The target is an NAD(P)-dependent dehydrogenase of the short-subunit alcohol dehydrogenase family, from Pseudomonadota.

Target sequence: MAIIFTSTFVGYSFAFPGTAAYAASKAGLIGLTQALAAEYGPQGVRVNAILPGAVDTEMYRGMNDTAESQTFVTGLHALKRVAKPEEIARSALYLASDDSSFVTGTASLVDGGASITRT

Starting minibinder sequence: GPSPSARFREAEADQRRIVSRAITRRARRRGRRVVVIASRPSGLRGIDELDALHDVAKSVDELVRILDRAQAIDNVLTIVALD

In silico complex, binder last:
């Protein structure tokens, strides 16, 4: 069995003004991931968190409907684009599969390098 | 108007729905059993999601406690891989 929580890079490795409550809540999932991995590891249960960056959805496009806003958000990422939903799905299924059999208790950034890119 | 936290939660809710569909589609193509559990606004779990978990959990009560602890921290997309 493998459990994956979806968190976010916000509150782990990145911050925006005005997101304190959101960031604190998402950061709590990281601690929960570690605790459950330790508790259920002896039973062969792996527990990980995935931390996406910005993802290209209709809501994302609606919230970022100007060229300036889109350039700002894409520019945060080293890859200079937002993720496709399928790219997040592939990373989640890696953590769900035996390809990650020795991976447990982790916070896995899938953020196109946003956490380490200076802008 | 809504706070930045509320805007991020709305965007995340949409992201969770779309990513959940992509996960389910890819898992089906790969012949993998995956249960995707998303929080509902009312906090109630879907009966179909609970039935799927009953088939694989060593203890249903144990898995429900795990999901309840995650729910108490935040509204999350939880992915449970089976087999």
């Amino acid at each position: 069995m493998a459990i994956i929580f979806t968190s976010t890079f916000v509150g782990y490795s990145f911050a925006f003004p005005g997101t304190a409550a959101y960031a604190a809540s998402k950061a709590g999932l990281i601690g929960l991931t570690q605790a459950l991995a330790a508790e259920y590891g002896p039973q062969g249960v792996r527990v990980n968190a995935i931390l996406p960056g910005a993802v290209d959805t209709e809501m994302y496009r609606g919230m970022n409907d100007t060229a300036e806003s889109q350039t700002f958000v894409t520019g945060l990422h080293a890859l200079k684009r937002v993720a496709k939903p399928e790219e997040i799905a592939r990373s989640a299924l890696y953590l769900a599969s035996d390809d990650s059999s020795f991976v447990t208790g982790t916070a896995s950034l899938v953020d196109g390098g946003a956490s380490i890119t200076r802008t | 108007g809504p706070s930045p936290s509320a805007r991020f939660r709305e965007a995340e809710a949409d992201q969770r729905r779309i990513v959940s569909r992509a996960i389910t589609r890819r898992a089906r193509r790969r012949g993998r059993r995956v249960v995707v559990i998303a929080s509902r606004p009312s906090g109630l779990r879907g009966i179909d999601e609970l039935d799927a978990l009953h088939d694989v959990a060593k203890s249903v009560d144990e898995l429900v406690r795990i999901l309840d602890r995650a729910q108490a921290i935040d509204n999350v997309l939880t992915i449970v891989a089976l087999d």

All structures and binding effects here are computed, not measured, and may be mistaken.

## Design 1: L77Y

Binder L77, in strand 3, pairs its backbone with target T6 and rests against it. Incorporating L77Y is predicted to reduce affinity. The variant has no reliable binding pose, so the cause is uncertain, though tyrosine may be too bulky beside the paired strands.

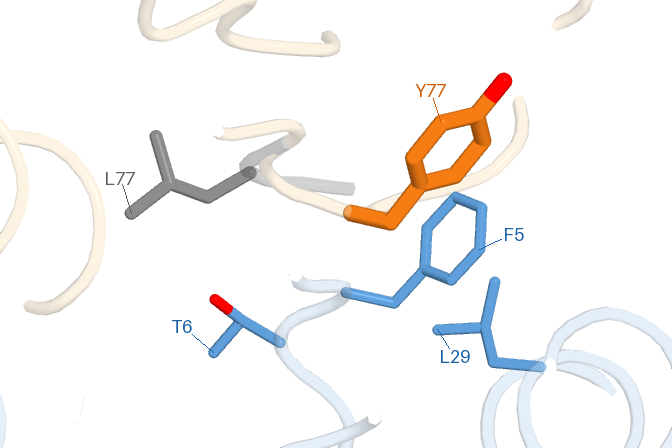
L77Y beside target F5, T6 and L29, with the old side chain gray, the new one orange and target residues blue. Here and below, any dashes link polar atoms that lie close in one sampled model; the text follows the consensus of the predictions, so the two can differ.

## Design 2: D74E

Binder loop residue D74 touches target S25 and forms a salt bridge with target K26. The D74E variant's predicted affinity seems to match that of the parent sequence, the best design so far. Glutamate trades the bridge for a hydrogen bond to target S25 and contact with L29, perhaps an even exchange.

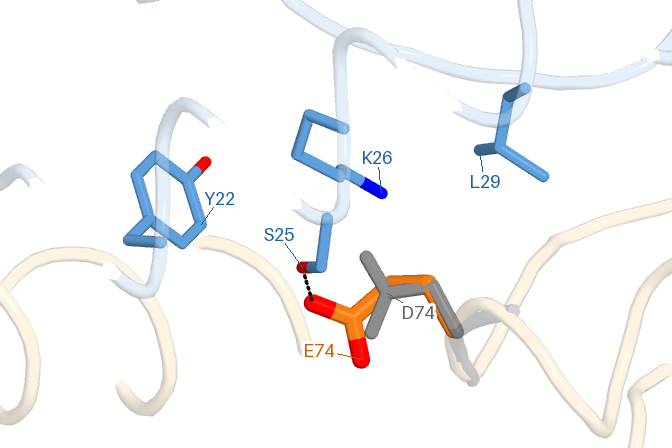
D74E near target Y22, S25, K26 and L29.

## Design 3: I73V

In the same loop, I73 lies against target G28, L29 and L32. The binder bearing I73V performs like the parent sequence in the prediction. Valine only grazes target S25, suggesting that the old contacts are dispensable or offset by new polar ones from helix 1.

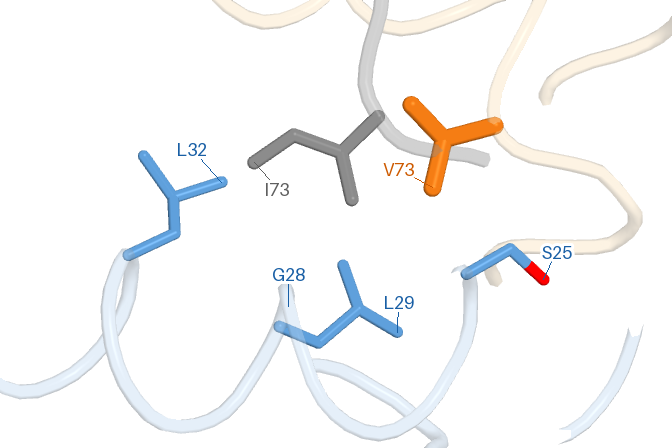
I73V near target S25, G28, L29 and L32.

## Design 4: R29N+I79V

Binder R29, in helix 1, forms a salt bridge with target E86, while I79, in strand 3, pairs with target I4. Incorporating R29N+I79V is expected to lower affinity. No dependable pose emerges. Losing the bridge could be responsible, but neither replacement is tested alone.

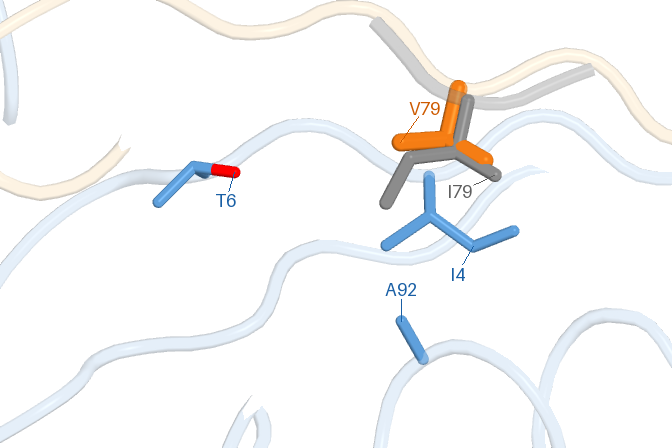
I79V beside target I4, T6 and A92.

## Design 5: K58E+D74W

Binder loop residue K58 has no stable partner, and D74 bridges to target K26. The K58E+D74W variant's modelled affinity appears level with that of the parent sequence. Tryptophan covers target S25, G28, L29 and L32, while binder I73 loses the last two, so one hydrophobic group may simply displace another.

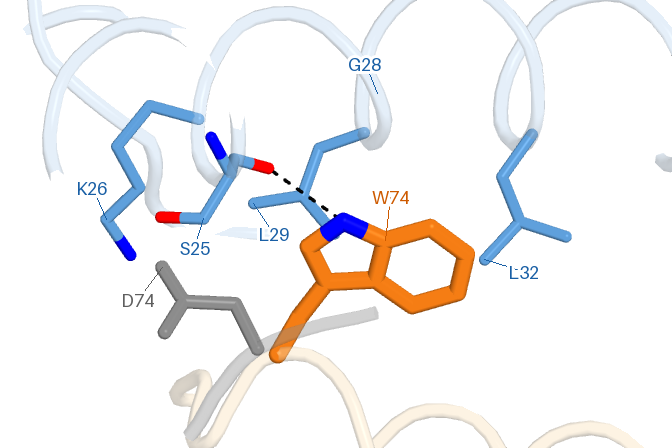
D74W with target S25, K26, G28, L29 and L32.

## Design 6: R16H+I79V

Binder R16, in helix 1, puts a positive charge near target K26, and I79 pairs with target I4. The binder bearing R16H+I79V is predicted to outperform the parent sequence and takes its place.

H16 brushes target T6, V79 keeps the strand pairing, and binder A22 and A27 gain contacts with target P85 and L93. Relief of charge repulsion is plausible in this pose, although valine may contribute too.

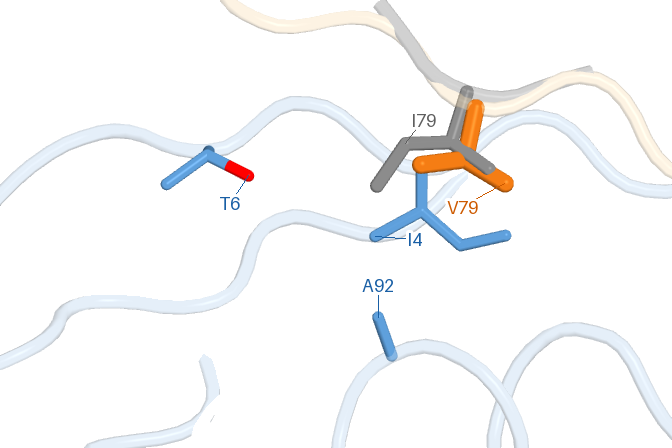
I79V alongside target I4, T6 and A92.

## Design 7: E12R

Binder E12, in helix 1, hydrogen bonds to target Y22 and forms a salt bridge with target K26. Incorporating E12R is predicted to weaken binding. Arginine keeps neither interaction and only skims Y22, probably because a long, positive side chain fits poorly beside the lysine.

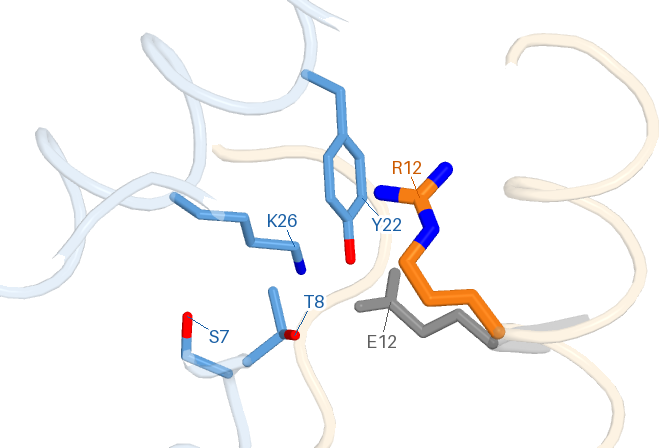
E12R among target S7, T8, Y22 and K26.

## Design 8: E12I+V19M

Binder E12 engages target Y22 and K26, and V19, two turns along, touches target P85 and I88. The E12I+V19M variant's computed affinity appears lower than that of the parent sequence. Isoleucine makes only glancing contact with target T8 and Y22, while methionine reaches target T6 and I88. The missing polar group at position 12 is a likely cause, though methionine could share the blame.

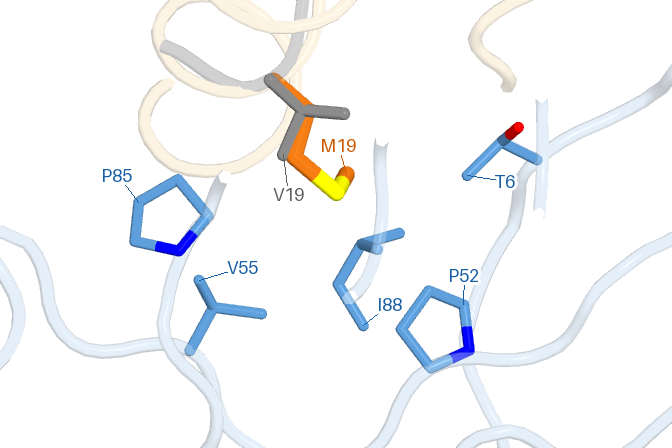
V19M among target T6, P52, V55, P85 and I88.

## Design 9: I23N

Binder I23, in helix 1, sits on target A89, A92 and L93. The binder bearing I23N falls far below the parent sequence in predicted binding and cannot be placed reliably. This nonpolar helix face probably needs a hydrophobic partner, since burying an amide costs hydrogen bonds to water.

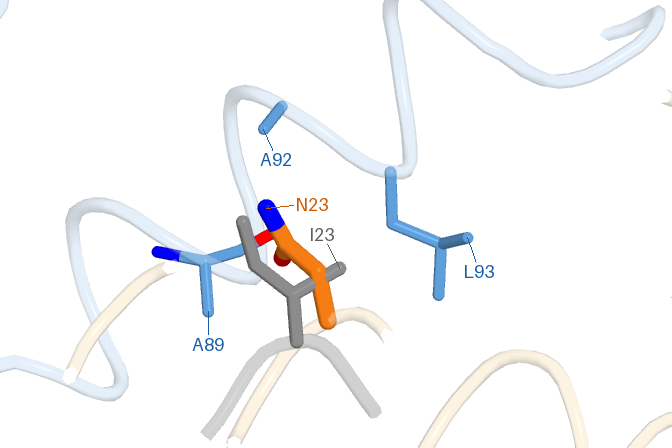
I23N facing target A89, A92 and L93.

## Design 10: S5F+V76H

Binder S5, early in helix 1, hydrogen bonds to the target backbone at G18 and Y22, and V76, in strand 3, touches target F5. Incorporating S5F+V76H is expected to reduce affinity. The pose is unresolved. Either removing the serine hydroxyl or making a hydrophobic contact more polar could hurt.

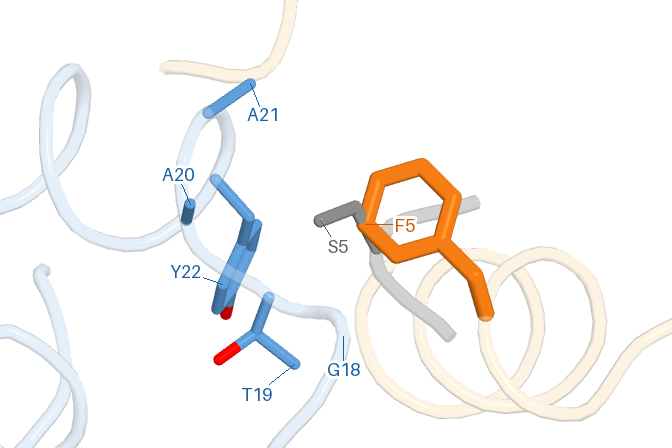
S5F beside target G18 through Y22.

## Design 11: D14R+A70L+I73L+D74Q

Binder D14, in helix 1, hydrogen bonds to target T57, and A70, in helix 2, touches target F5. Binder I73 and D74 line the target between S25 and L32. The combined variant's predicted affinity looks far lower than that of the parent sequence. With four replacements and no trustworthy pose, the loss cannot be assigned.

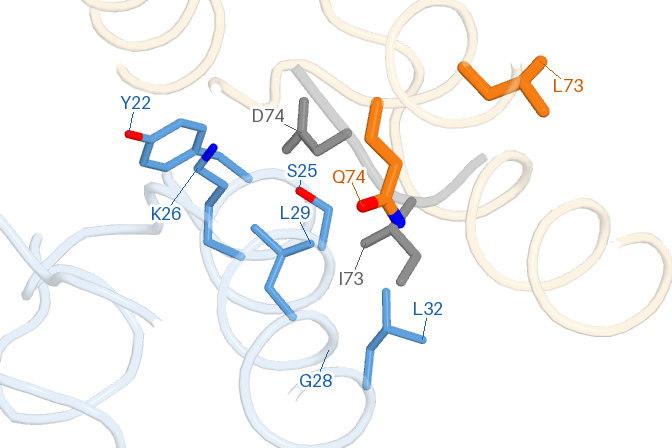
D74Q and I73L near target Y22, S25, K26, G28, L29 and L32.

## Design 12: F8W+E12M+E62T+V76L

In helix 1, F8 contacts target F16, T19 and Y22, and E12 engages target Y22 and K26. Binder E62, in helix 2, touches target Y40, and V76 touches target F5. The binder bearing all four replacements is predicted to underperform the parent sequence by a wide margin. No convincing pose is found. Position 12 again loses its polar group, but that is only one possible cause.

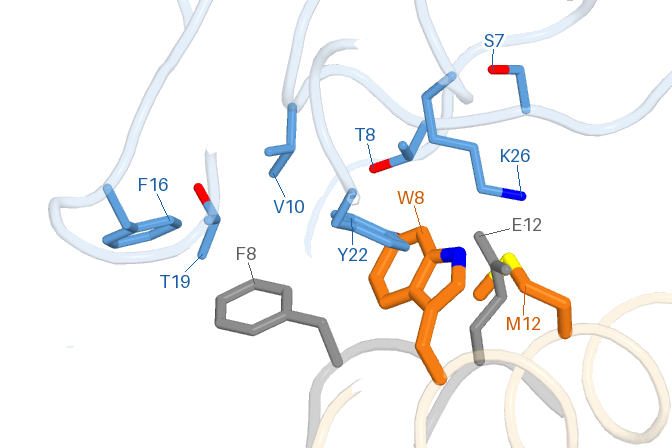
F8W and E12M laid onto the earlier pose, near target V10, F16, T19, Y22 and K26.

## Design 13: R32F

Binder R32, in the loop after helix 1, touches target S97. Incorporating R32F is predicted to boost affinity, and this becomes the parent sequence.

Phenylalanine settles on target L93 and A96, probably extending the hydrophobic patch that binder I23 uses. The whole pose also shifts. Binder Q15 gains hydrogen bonds to the target backbone at G53 and V55, and E12 gains one to target T8 but loses its salt bridge. Some of the benefit may come from this rearrangement.

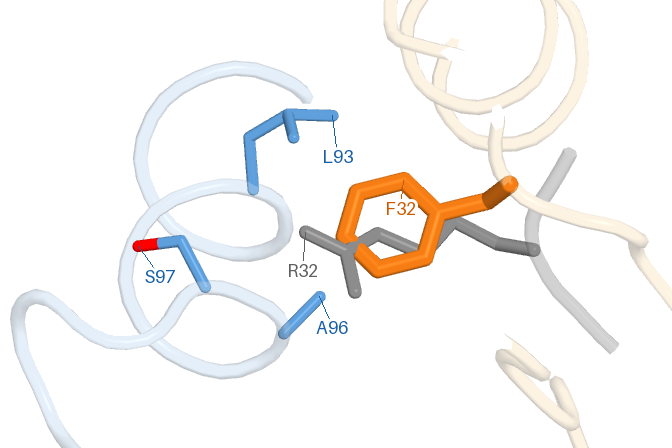
R32F with target L93, A96 and S97, the old binder laid onto the new pose.

## Design 14: H16R+I37V

Binder H16 now touches target S7 and hydrogen bonds to target K26, while I37, in strand 1, has no lasting target contact. The H16R+I37V variant's computed affinity seems far lower than that of the parent sequence. Neither new residue holds the target, and the pose shifts again, costing binder E12 its bond to target T8. Losing histidine's contacts may unsettle this arrangement, or valine may alter the binder's own packing.

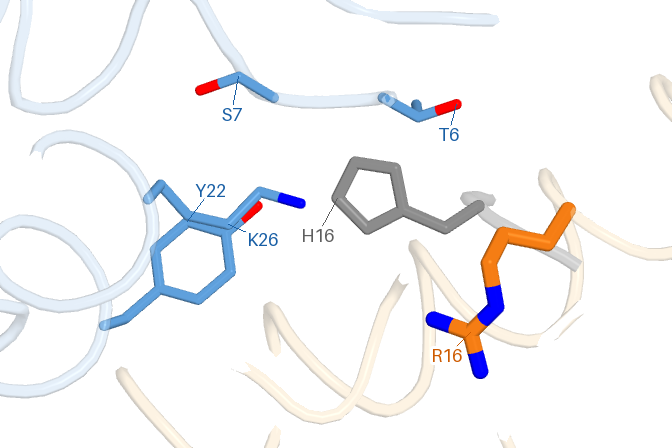
H16R near target T6, S7, Y22 and K26.

## Design 15: V76M+L77W+A81S+L82R

In the parent sequence's pose, binder V76 pairs with target A2, and L77 contacts target A2, I4 and A96. Binder A81 grazes target T6, and L82, just past strand 3, meets target S25, K26 and L29. The binder bearing these replacements underperforms the parent sequence in the prediction.

The pose moves: M76 loses the pairing, W77 lands on target F5 and L29, S81 reaches target M1, and R82 finds no partner. Larger side chains may disfavor the previous strand alignment.

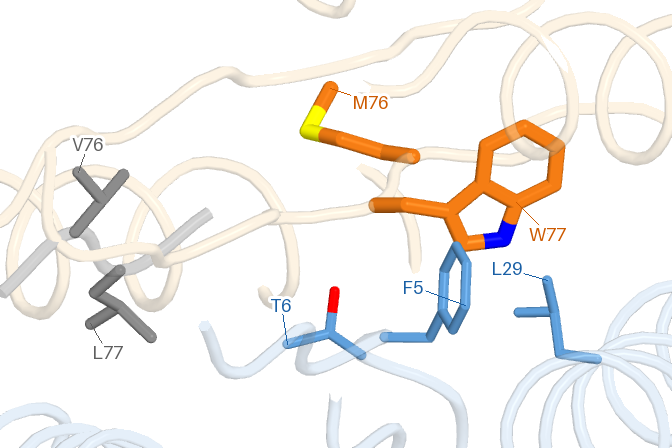
L77W and V76M with target F5, T6 and L29, the old binder laid onto the new pose.

## Design 16: E12Q+D55Y

Binder E12 hydrogen bonds to target T8 and Y22, while D55, in strand 2, makes no consistent target contact. Incorporating E12Q+D55Y is predicted to boost affinity greatly, and both are carried forward.

Glutamine keeps both bonds and, with the salt bridge already gone, may be cheaper to bury than glutamate. Y55 stays off the target, yet helix 2 gains contacts through L63 with target F5 and through L67 with target I3 and Y40. Either replacement could drive the gain.

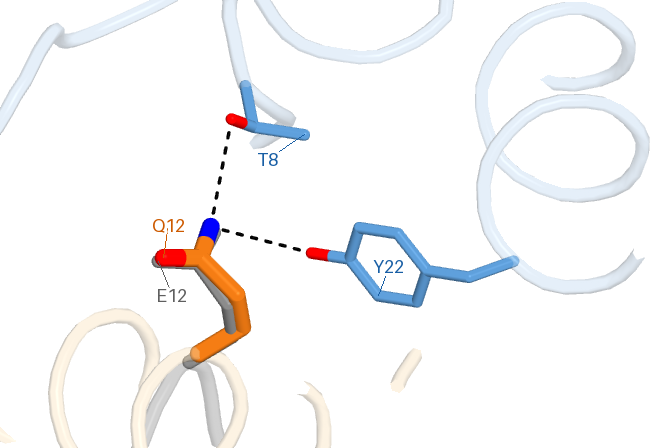
E12Q with target T8 and Y22.

## Design 17: F8I+H16R+R21I+T78V

Binder F8 contacts target V10, F16, T19 and Y22, and H16 hydrogen bonds to target T6, Y22 and K26. Binder R21, in helix 1, has no regular partner, while T78, in strand 3, pairs with target A2 and I4 and touches I3. The variant's predicted affinity appears higher than that of the parent sequence, so all four replacements stay.

V78 keeps the pairing and adds target M1, plausibly helping as a nonpolar residue that favors strands. I8 retains only target F16 and T19, and R16 touches target T6 while facing K26's like charge. The contacts do not single out a cause, but arginine at 16 is evidently tolerable in some backgrounds.

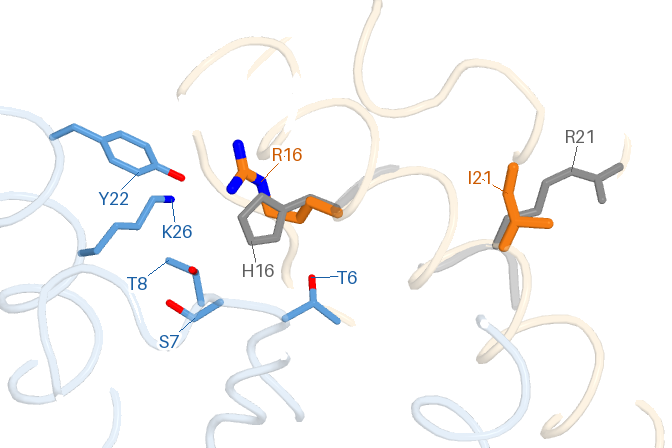
H16R and R21I with target T6, S7, T8, Y22 and K26.

## Design 18: A11M

Binder A11, in helix 1, touches target M63. The binder bearing A11M is predicted to perform like the parent sequence, which is retained. Methionine adds target Y60 while binder I8 loses target T19, so the effects may cancel.

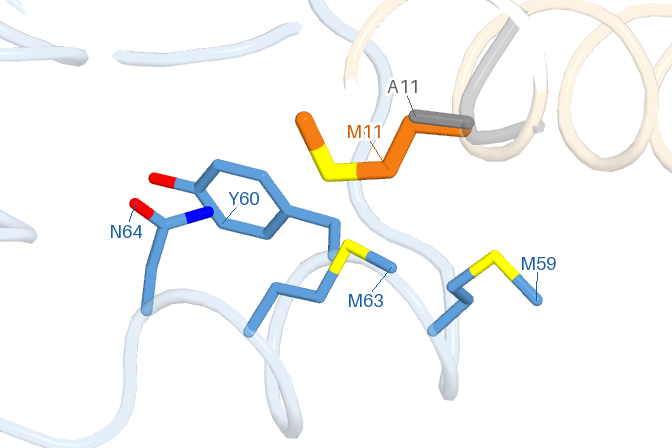
A11M near target M59, Y60, M63 and N64.

## Design 19: L77A+V80Y

Binder L77 nestles against target A2, I4 and A96, and V80 pairs with target I4 and T6 and touches F5. Incorporating L77A+V80Y is expected to reduce affinity sharply. Tyrosine preserves valine's contacts, but alanine scarcely reaches target A2 and A96, and binder V76 loses its backbone pairing. A cavity at 77 is a likely explanation, although crowding by tyrosine cannot be excluded.

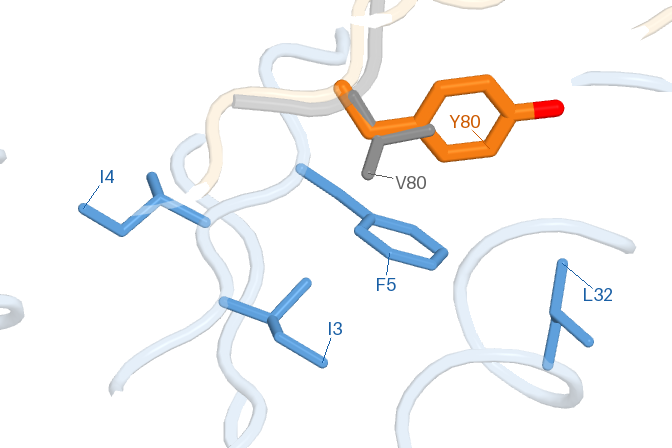
V80Y beside target I3, I4, F5 and L32.

## What this target wants

The best predicted binder is design 17, which ranks far above the start and carries F8I+E12Q+R21I+R32F+D55Y+T78V+I79V, with position 16 back to arginine.

Final sequence: GPSPSARIREAQADQRRIVSIAITRRARRRGFRVVVIASRPSGLRGIDELDALHYVAKSVDELVRILDRAQAIDNVLVVVALD

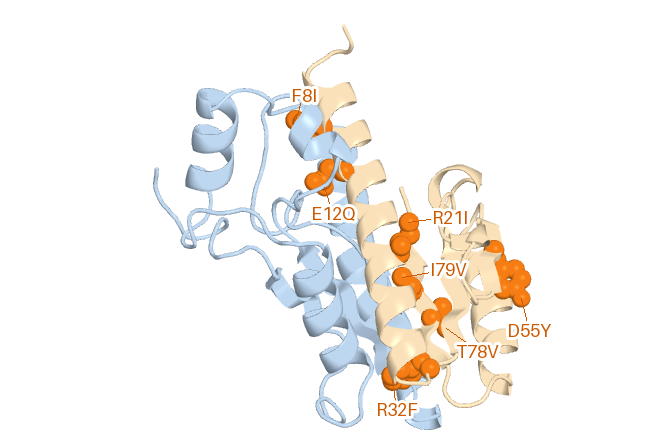
The final complex, with the target pale blue, the binder pale orange and side chains that differ from the start as orange spheres.

The predictions favor hydrophobic cover for the target's A89, A92, L93 and A96, supplied by binder I23 and F32, each supported by a single replacement. Earlier in helix 1 they favor hydrogen bonding side chains: Q12 for target T8 and Y22, and Q15 for the target backbone at G53 and V55.

Along the target's A2 to T6 strand, the favored design pairs its backbone through valines at 76, 78 and 80, with leucine filling the space at 77. Helix 2 adds L63 and L67 against target F5, I3 and Y40.

The predictions argue against asparagine at binder position 23 and arginine at 12. Combined replacements also caution, less directly, against nonpolar residues at 12 and against shrinking or enlarging L77. Extra bulk at 11 or 74 brings no evident gain. Position 16 appears to depend on its background, so contacts are worth rechecking whenever the pose moves.